The target is a DUF3806 domain-containing protein from Micrococcaceae, and the sequence used here may be a single domain of it. The site is a strongly acidic surface of helices, loops and strands, with some hydrophobic side chains among the carboxylates.

Target sequence: MARRDTQVFYPSYQGLVTKLLDRSWTVDDGMDADQLQQLVESSIAAEQLQTRGLDATFQAIAPLALQEFYLALGVSEMMETNHFFFDPDELEVRDDMVMFVEDADESTVWGVPIDQTSLPDPIAFRRTVGADEPDHAGTWETTEMTVSELITDILTWNYSEDDVD

The binder is a 118-residue nanobody (VHH), starting from: QVQLVETGGGLVQAGGSLRLSCATSGFTDDPRKQGWYRQAPGKERELVASITRNGILIYADSVKGRFTISRDNAKNTISLEMNSLKPDDTAVYYCNIRLGGSRRYENWGQGTQVTVSS

The two are predicted to dock like this:
């Protein structure tokens, strides 16, 4: 199972609650491990991979950095502040990328390659839908950040002080 | 054509209660996510509460324990029970449904004003 007593990314994610929301993290901010596994294995991504005859297990869809994000913060308001993190059962594969977050402008989605999900913290990629047709608007390009770095960067940006005009 | 209509807003004294309701129509599949958001003057729209397709409830910290979101998919309604209201809860409240995996599939109501006087 993915559940651990000592997690690699989980304590850092817990710390973001204190830093960004000025309160203590609680277990109610995150998902139960068995619930998370059930949701991911019933996700859109799981159905797509199963149809293709590919590994559709929890471990094959979500890298550890993403699993630990849901375990720590998956029921928190951070899921929907300016960026929308996909709920675990809505994880979806497109162009062999597992998409897991999109921006507020509805123009950029981020994902990880399905053949890199066994790495604990793979490089995240983004695809920007431009003024052209959505299916042909852009290509996937590296963010040069790992999943955990990207999540942290997004959340830190979302909770930065607003400029008052 | 998707339509969302909020009702139940108004003026209330601090400590009071209101129930917002959102009538939804114009879609056939259950939404992937449903929720309430609010916007105070000069601020960005923020989450109040949402319900995932699988029934997970997400609340903004500022309303936890005071507000309760619910839905009735048979009647296509989304409700927000608001108790222990504070002046800081003053805002226009919008209901929202998301029919697809991207925010561009979001549909917003026109909003209903909630004003909490001290």
């Amino acid at each position: 199972m993915a559940r651990r007593d000592t997690q690699v990314f989980y304590p850092s994610y817990q710390g973001l609650v204190t830093k960004l929301l000025d309160r203590s993290w609680t277990v109610d901010d995150g998902m139960d491990a068995d619930q998370l596994q059930q949701l991911v294995e019933s996700s859109i991504a799981a159905e797509q991979l199963q149809t293709r005859g590919l590994d559709a297990t929890f471990q094959a869809i979500a890298p550890l950095a993403l699993q630990e994000f849901y375990l720590a913060l998956g029921v928190s308001e951070m899921m929907e502040t300016n960026h929308f993190f996909f709920d675990p059962d809505e994880l979806e594969v497109r162009d062999d990328m597992v998409m897991f977050v999109e921006d507020a402008d509805e123009s950029t989605v981020w994902g990880v390659p399905i053949d890199q999900t066994s790495l604990p913290d793979p490089i995240a990629f983004r695809r920007t839908v431009g003024a052209d047709e959505p299916d042909h608007a852009g290509t996937w390009e590296t963010t040069e950040m790992t999943v955990s770095e990207l999540i942290t960067d997004i959340l830190t940006w979302n909770y930065s002080e607003d400029d008052v005009d | 054509q998707v339509q969302l209509v909020e009702t139940g807003g108004g003026l209330v004294q601090a400590g009071g209660s209101l129930r917002l309701s959102c009538a939804t129509s114009g879609f056939t599949d259950d939404p992937r996510k449903q929720g309430w958001y609010r916007q105070a003057p000069g601020k960005e729209r923020e989450l109040v509460a949402s319900i995932t397709r699988n029934g997970i409830l997400i609340y903004a910290d500022s309303v936890k324990g005071r507000f309760t979101i619910s839905r009735d998919n048979a009647k296509n309604t989304i409700s927000l029970e608001m108790n222990s209201l504070k002046p800081d809860d003053t805002a226009v409240y919008y209901c929202n449904i998301r029919l697809g995996g991207s925010r561009r599939y979001e549909n917003w109501g026109q909003g209903t004003q909630v004003t909490v006087s001290s």

Residues are numbered sequentially along each chain, not by an antibody scheme. All structures and outcomes here are computed, and none has been checked by experiment. Each trial modifies the template, meaning the best design so far, and is compared with it.

## Trial 1: I58->V

With I58->V in CDR2, the nanobody is expected to be a much weaker binder. I58 rests against the target's V75, and the variant has no reliable docked position. Valine is only a methylene shorter, so this hydrophobic contact may need the full reach of isoleucine.

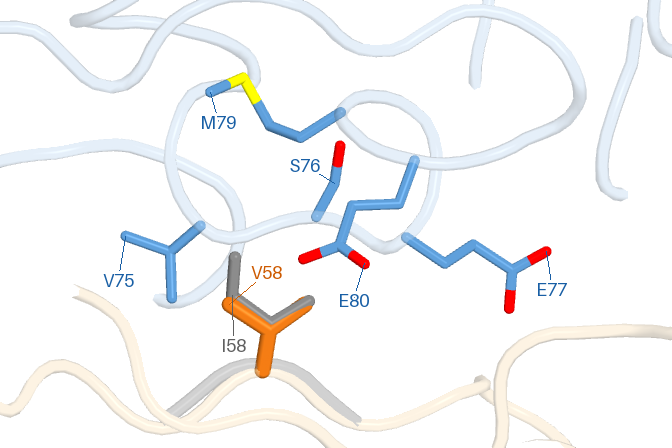
I58->V overlaid on the template's pose near target V75 and E77, with the old side chain gray, the new one orange and target residues blue. Throughout, dashed lines are the polar contacts of just the one model drawn; some don't hold up in repeat predictions, and the text doesn't count them.

## Trial 2: S50->Y, R98->Y, R103->M, R104->N

Combining S50->Y in CDR2 with R98->Y, R103->M and R104->N in CDR3 is expected to give a far weaker binder. In the template, S50 grazes target E80, R98 forms a salt bridge with target E90, R103 contacts target F84, A104 and E106, and R104 also meets that E106. The variant cannot be placed with confidence. Stripping positive charge from a loop facing an acidic surface is a plausible cause, but no single substitution can be blamed.

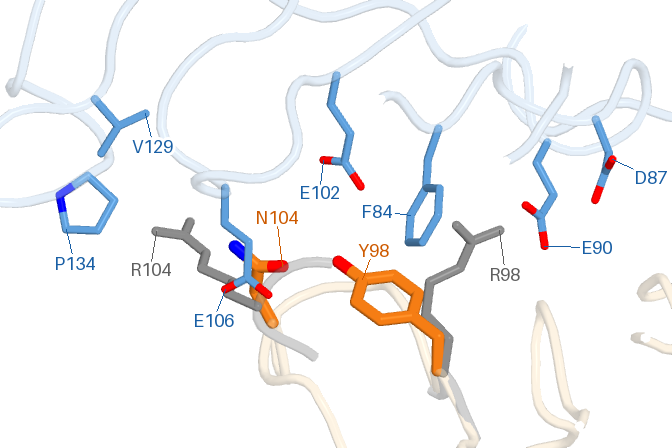
R98->Y and R104->N overlaid on the template's pose near target F84, E90, E102 and E106.

## Trial 3: T52->P

A much weaker binder is expected from T52->P in CDR2. T52 lies against target D87, and with proline no dependable complex emerges. Proline removes both the hydroxyl and the backbone NH and restricts the chain, which could distort CDR2.

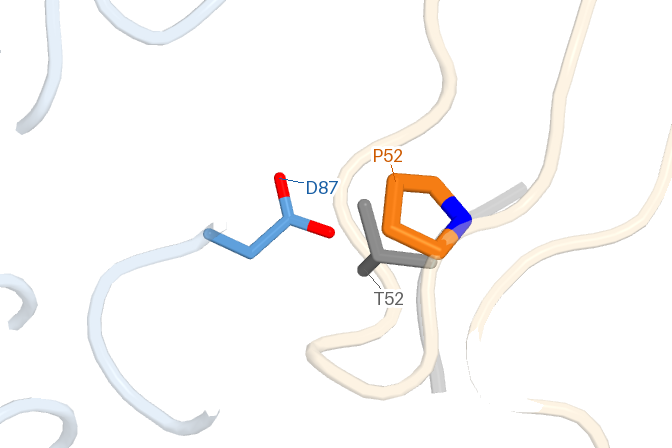
T52->P overlaid on the template's pose beside target D87.

## Trial 4: R53->Y

The CDR2 substitution R53->Y is expected to make a stronger binder and becomes the template. Arginine and tyrosine both only brush target D89, so the local contact does not explain the gain. Elsewhere, binder R32 gains a salt bridge with target E90 and binder R104 one with target D135, while binder R103 stops packing against target A104. The benefit may be indirect.

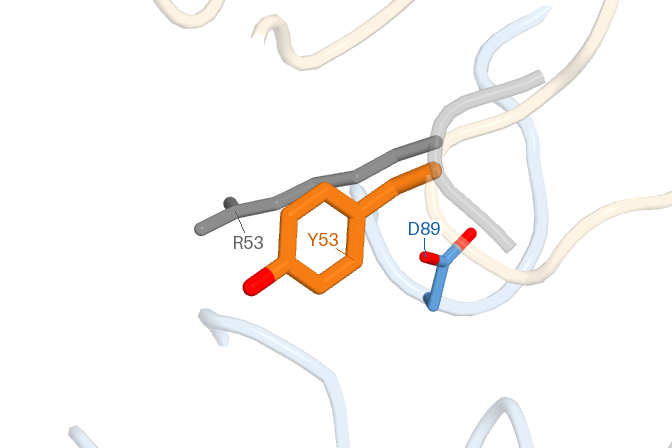
R53->Y beside target D89.

## Trial 5: I58->E

I58->E yields what is expected to be a far weaker binder. The packing against target V75 gives way to an uncertain pose. Glutamate brings negative charge to a hydrophobic contact near target E77 and E80. Together with the valine result, this suggests that both size and nonpolar character matter here.

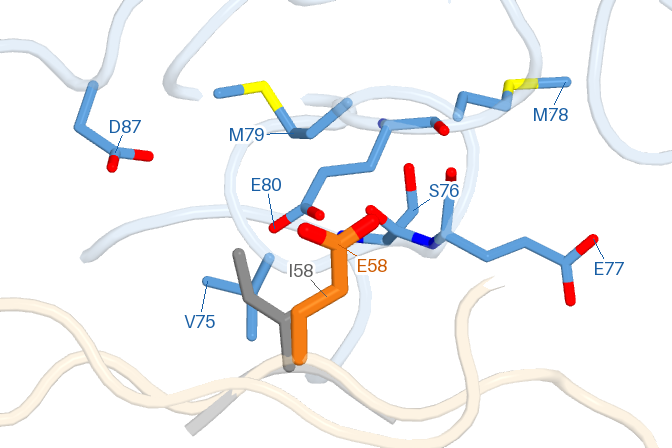
I58->E overlaid on the template's pose near target V75, E77 and E80.

## Trial 6: R103->K

With R103->K in CDR3, a stronger binder is expected, and the substitution is carried forward. R103 packs against target F84 and E106 and has a backbone hydrogen bond to target E102, whereas lysine makes no lasting contact. Binder R104 also loses its bridge to target D135. However, binder K33 now packs against target E80 and binder L47 against target E77, so releasing CDR3 may let the rest of the nanobody sit more closely.

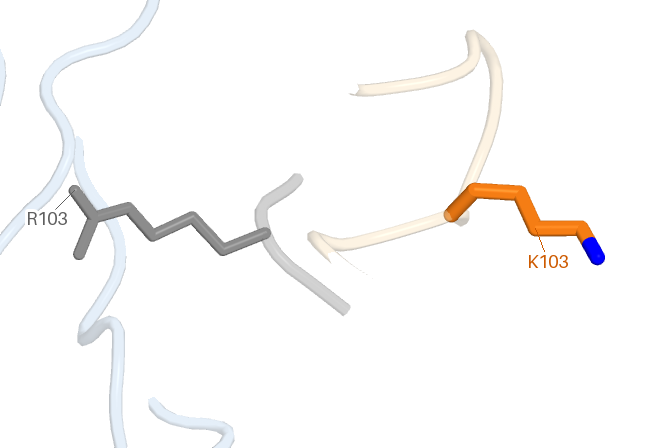
R103->K, with the old binder overlaid on the new pose and no target residue near enough to draw.

## Trial 7: S50->N

The S50->N variant is expected to be a much weaker binder. Serine in the current template hydrogen-bonds to target E80, and asparagine does too, but binder K33 no longer packs against that glutamate. The larger amide may crowd the space around E80, so keeping a hydrogen bond is not enough.

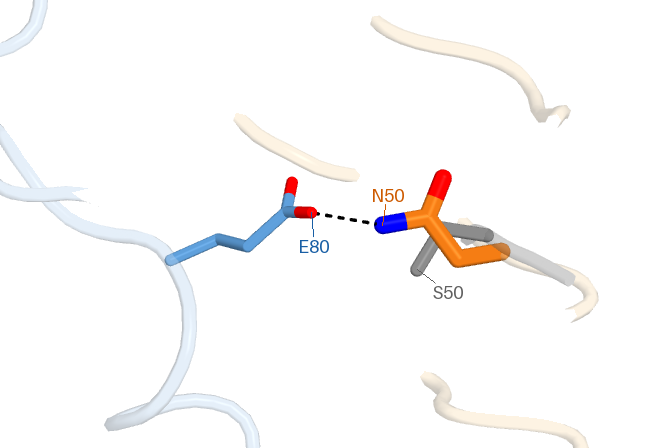
S50->N beside target E80.

## Trial 8: D29->F, Y53->R, N54->G, K103->Q

Together, D29->F in CDR1, Y53->R and N54->G in CDR2, and K103->Q in CDR3 are expected to produce a stronger binder, and this set becomes the template. Binder positions 29 and 103 have no persistent target contact before or after. Where Y53 only brushes target D89, the restored arginine hydrogen-bonds to its backbone and packs against D89 and E90. G54 gives up asparagine's packing on target L39 but still hydrogen-bonds to D89, through its own backbone.

Binder R32 also gains a salt bridge to target E92, binder K33 a backbone hydrogen bond with target E90, and binder R98 a contact with target F84. Glycine may give R53 room to settle, which would explain why arginine engages now and hardly did at the start, but the individual contributions cannot be separated.

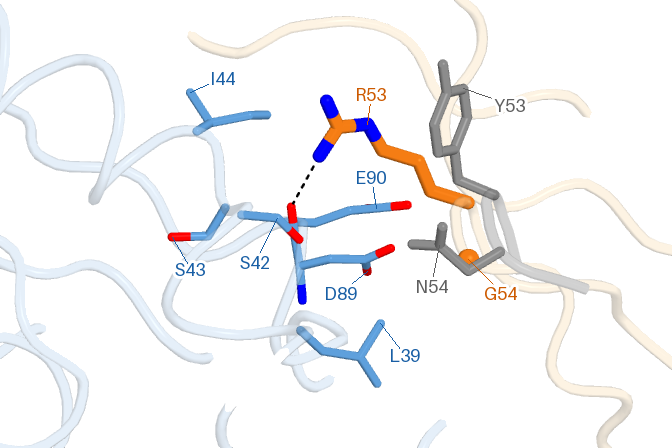
Y53->R and N54->G near target L39, D89 and E90.

## Trial 9: G101->P

G101->P in CDR3 is expected to give a weaker binder. Glycine sits at the fringe of target E92 and R94, while proline packs against target F86, and binder K64 gains a salt bridge with target D29. These added contacts do not account for the loss, which may come from constraining the loop.

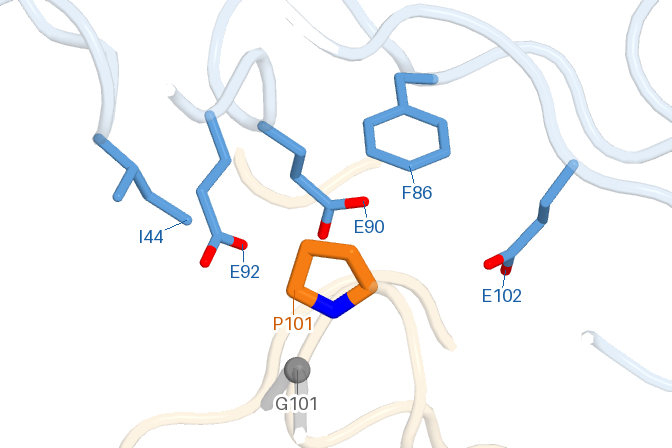
G101->P near target F86, E90 and E92, with the old binder overlaid on the new pose.

## Trial 10: G101->M

A far weaker binder is expected with G101->M. Methionine reaches target F86 and M99, which glycine does not, but the nanobody shifts and its framework residue D61 stops packing against target E77. Accommodating the side chain seems to disturb the wider interface.

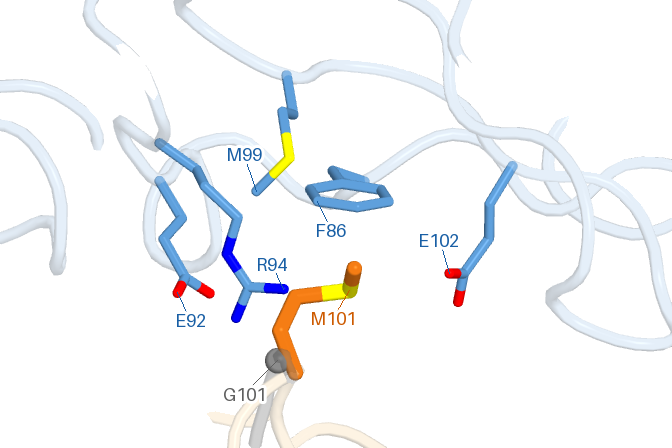
G101->M near target F86, E92, R94 and M99.

## Trial 11: G101->L

The nanobody carrying G101->L is expected to be a much weaker binder. Glycine's light touch on target E92 and R94 is replaced by a complex too uncertain to interpret. Proline, methionine and leucine all fare worse, suggesting that this position needs glycine's small size or backbone freedom.

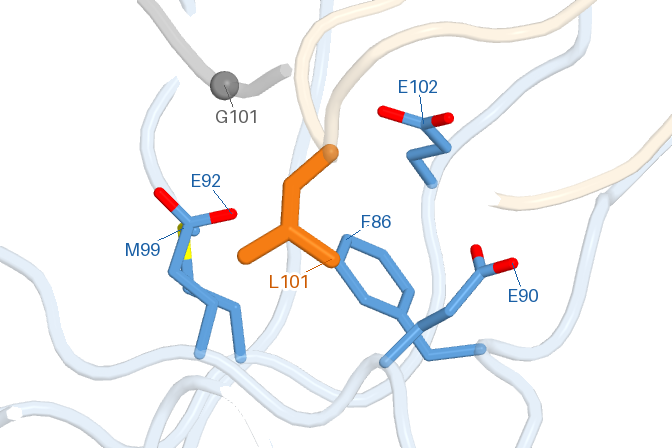
G101->L overlaid on the template's pose near target F86, E92 and M99.

## Trial 12: S102->P

S102->P in CDR3 is expected to leave binding about unchanged, and the template keeps serine. S102 only skims target R94, and proline has no consistent contact. Little seems to depend on this side chain, and the loop tolerates proline better here than at 101.

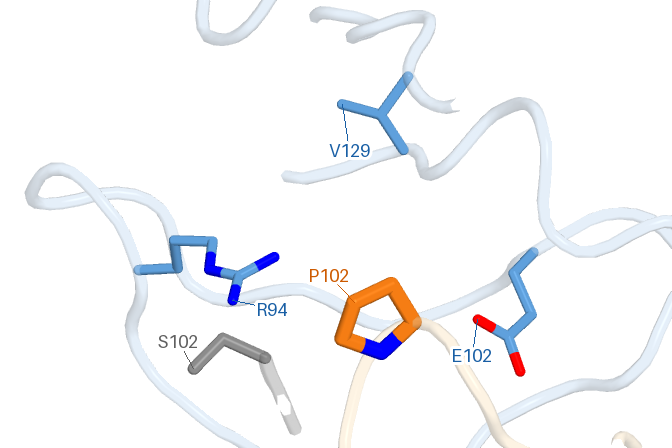
S102->P near target R94, E102 and V129, with the old binder overlaid on the new pose.

## Trial 13: S50->P, I56->Y, G101->L, Y105->H

The set of S50->P and I56->Y in CDR2 with G101->L and Y105->H in CDR3 is expected to be a far weaker binder. In the template, S50 hydrogen-bonds to target E80, I56 packs against target V75, and G101 and Y105 are marginal contacts. The variant has no trustworthy pose. G101->L has this effect alone, so the trial says little about the other substitutions.

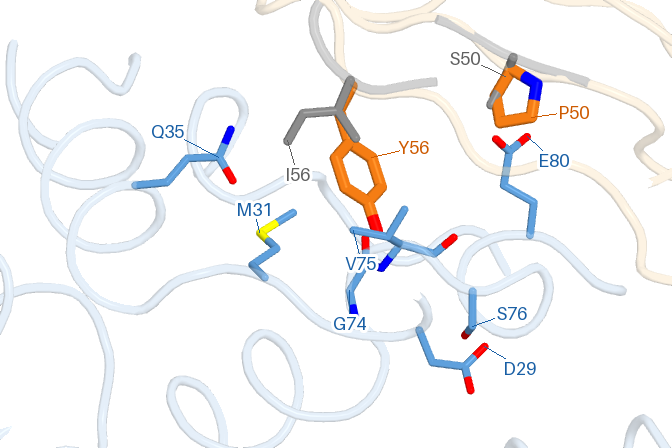
I56->Y and S50->P overlaid on the template's pose near target M31, V75 and E80.

## Trial 14: Y105->E

With Y105->E, a binder of similar strength is expected, so the template stands. Tyrosine hardly meets target E106, while the glutamate variant makes a backbone hydrogen bond to it. Any gain may be offset by adding negative charge near an acidic surface.

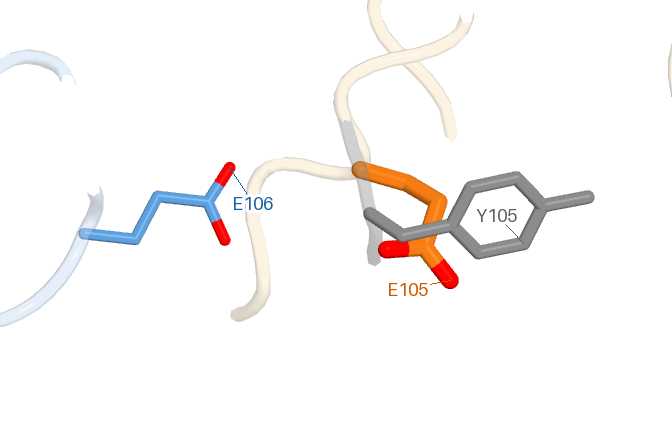
Y105->E beside target E106.

## Trial 15: G54->A

G54->A is expected to make an equally good binder, roughly, and is not adopted. Both residues hydrogen-bond to target D89 through the backbone. The contact needs no side chain, and there appears to be room for a methyl group.

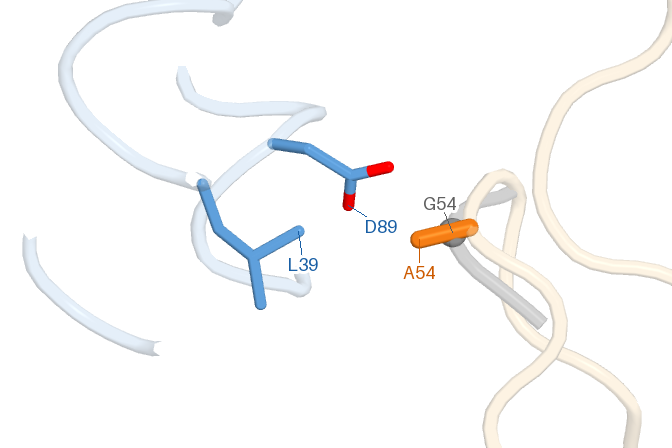
G54->A near target L39 and D89.

## Trial 16: K33->F, T52->I, G101->P, S102->G

A much weaker binder is expected when K33->F in CDR1 joins T52->I in CDR2 and G101->P and S102->G in CDR3. K33 forms salt bridges with target E80 and D87, T52 packs against that D87, and G101 and S102 lie at the interface's edge. No convincing complex remains. Replacing lysine with an uncharged ring between carboxylates is a likely contributor, but it is not tested alone, and G101->P is already unfavorable.

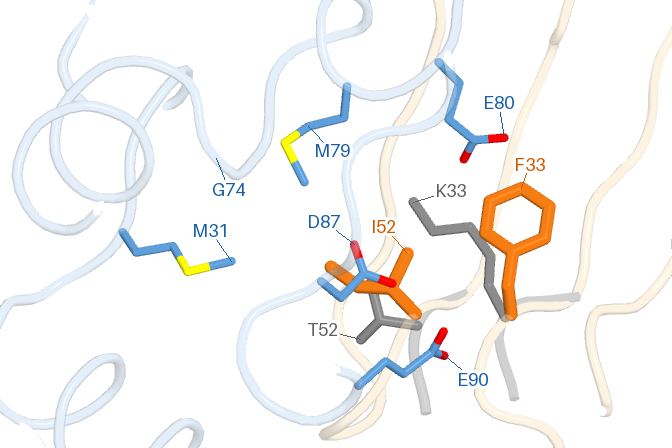
K33->F and T52->I overlaid on the template's pose near target E80, D87 and E90.

## The best design and what the target favors

The best design is the template from trial 8, expected to be a far stronger binder than the start and modelled with a confident interface. Its net substitutions are D29->F, N54->G and R103->Q, with position 53 back at arginine.

Final sequence: QVQLVETGGGLVQAGGSLRLSCATSGFTFDPRKQGWYRQAPGKERELVASITRGGILIYADSVKGRFTISRDNAKNTISLEMNSLKPDDTAVYYCNIRLGGSQRYENWGQGTQVTVSS

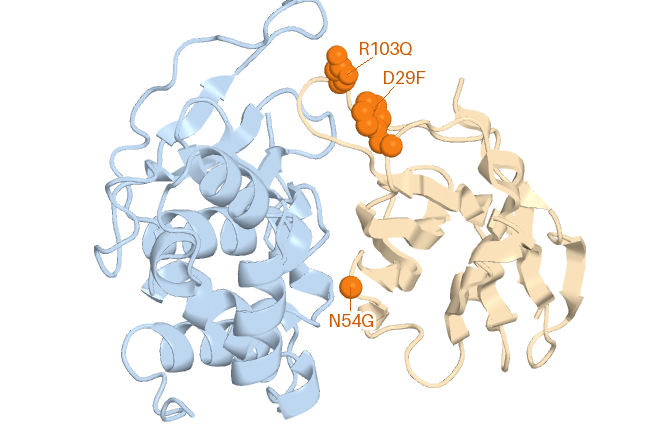
The final complex, with the target pale blue, the binder pale orange and side chains that differ from the start as orange spheres.

The predictions favor well-placed positive and polar groups against the target's carboxylates. Binder K33 bridges target E80 and D87, with binder Y37 and S50 also hydrogen-bonding to E80 and binder T52 resting on D87. Binder R32 and R53 cover target D89, E90 and E92, and a small residue at binder position 54 supplies a backbone bond to D89. In CDR3, R98 pairs with target E102 and E106, and R104 with target E102. More charge is not always preferred, since binder position 103 does well uncharged and out of contact.

Target V75 calls for hydrophobic partners, supplied by binder I56 and I58. The predictions argue against shortening or charging I58, enlarging S50, placing proline at 52, or replacing G101 to reach target F86. Binder positions 102 and 105 appear more forgiving.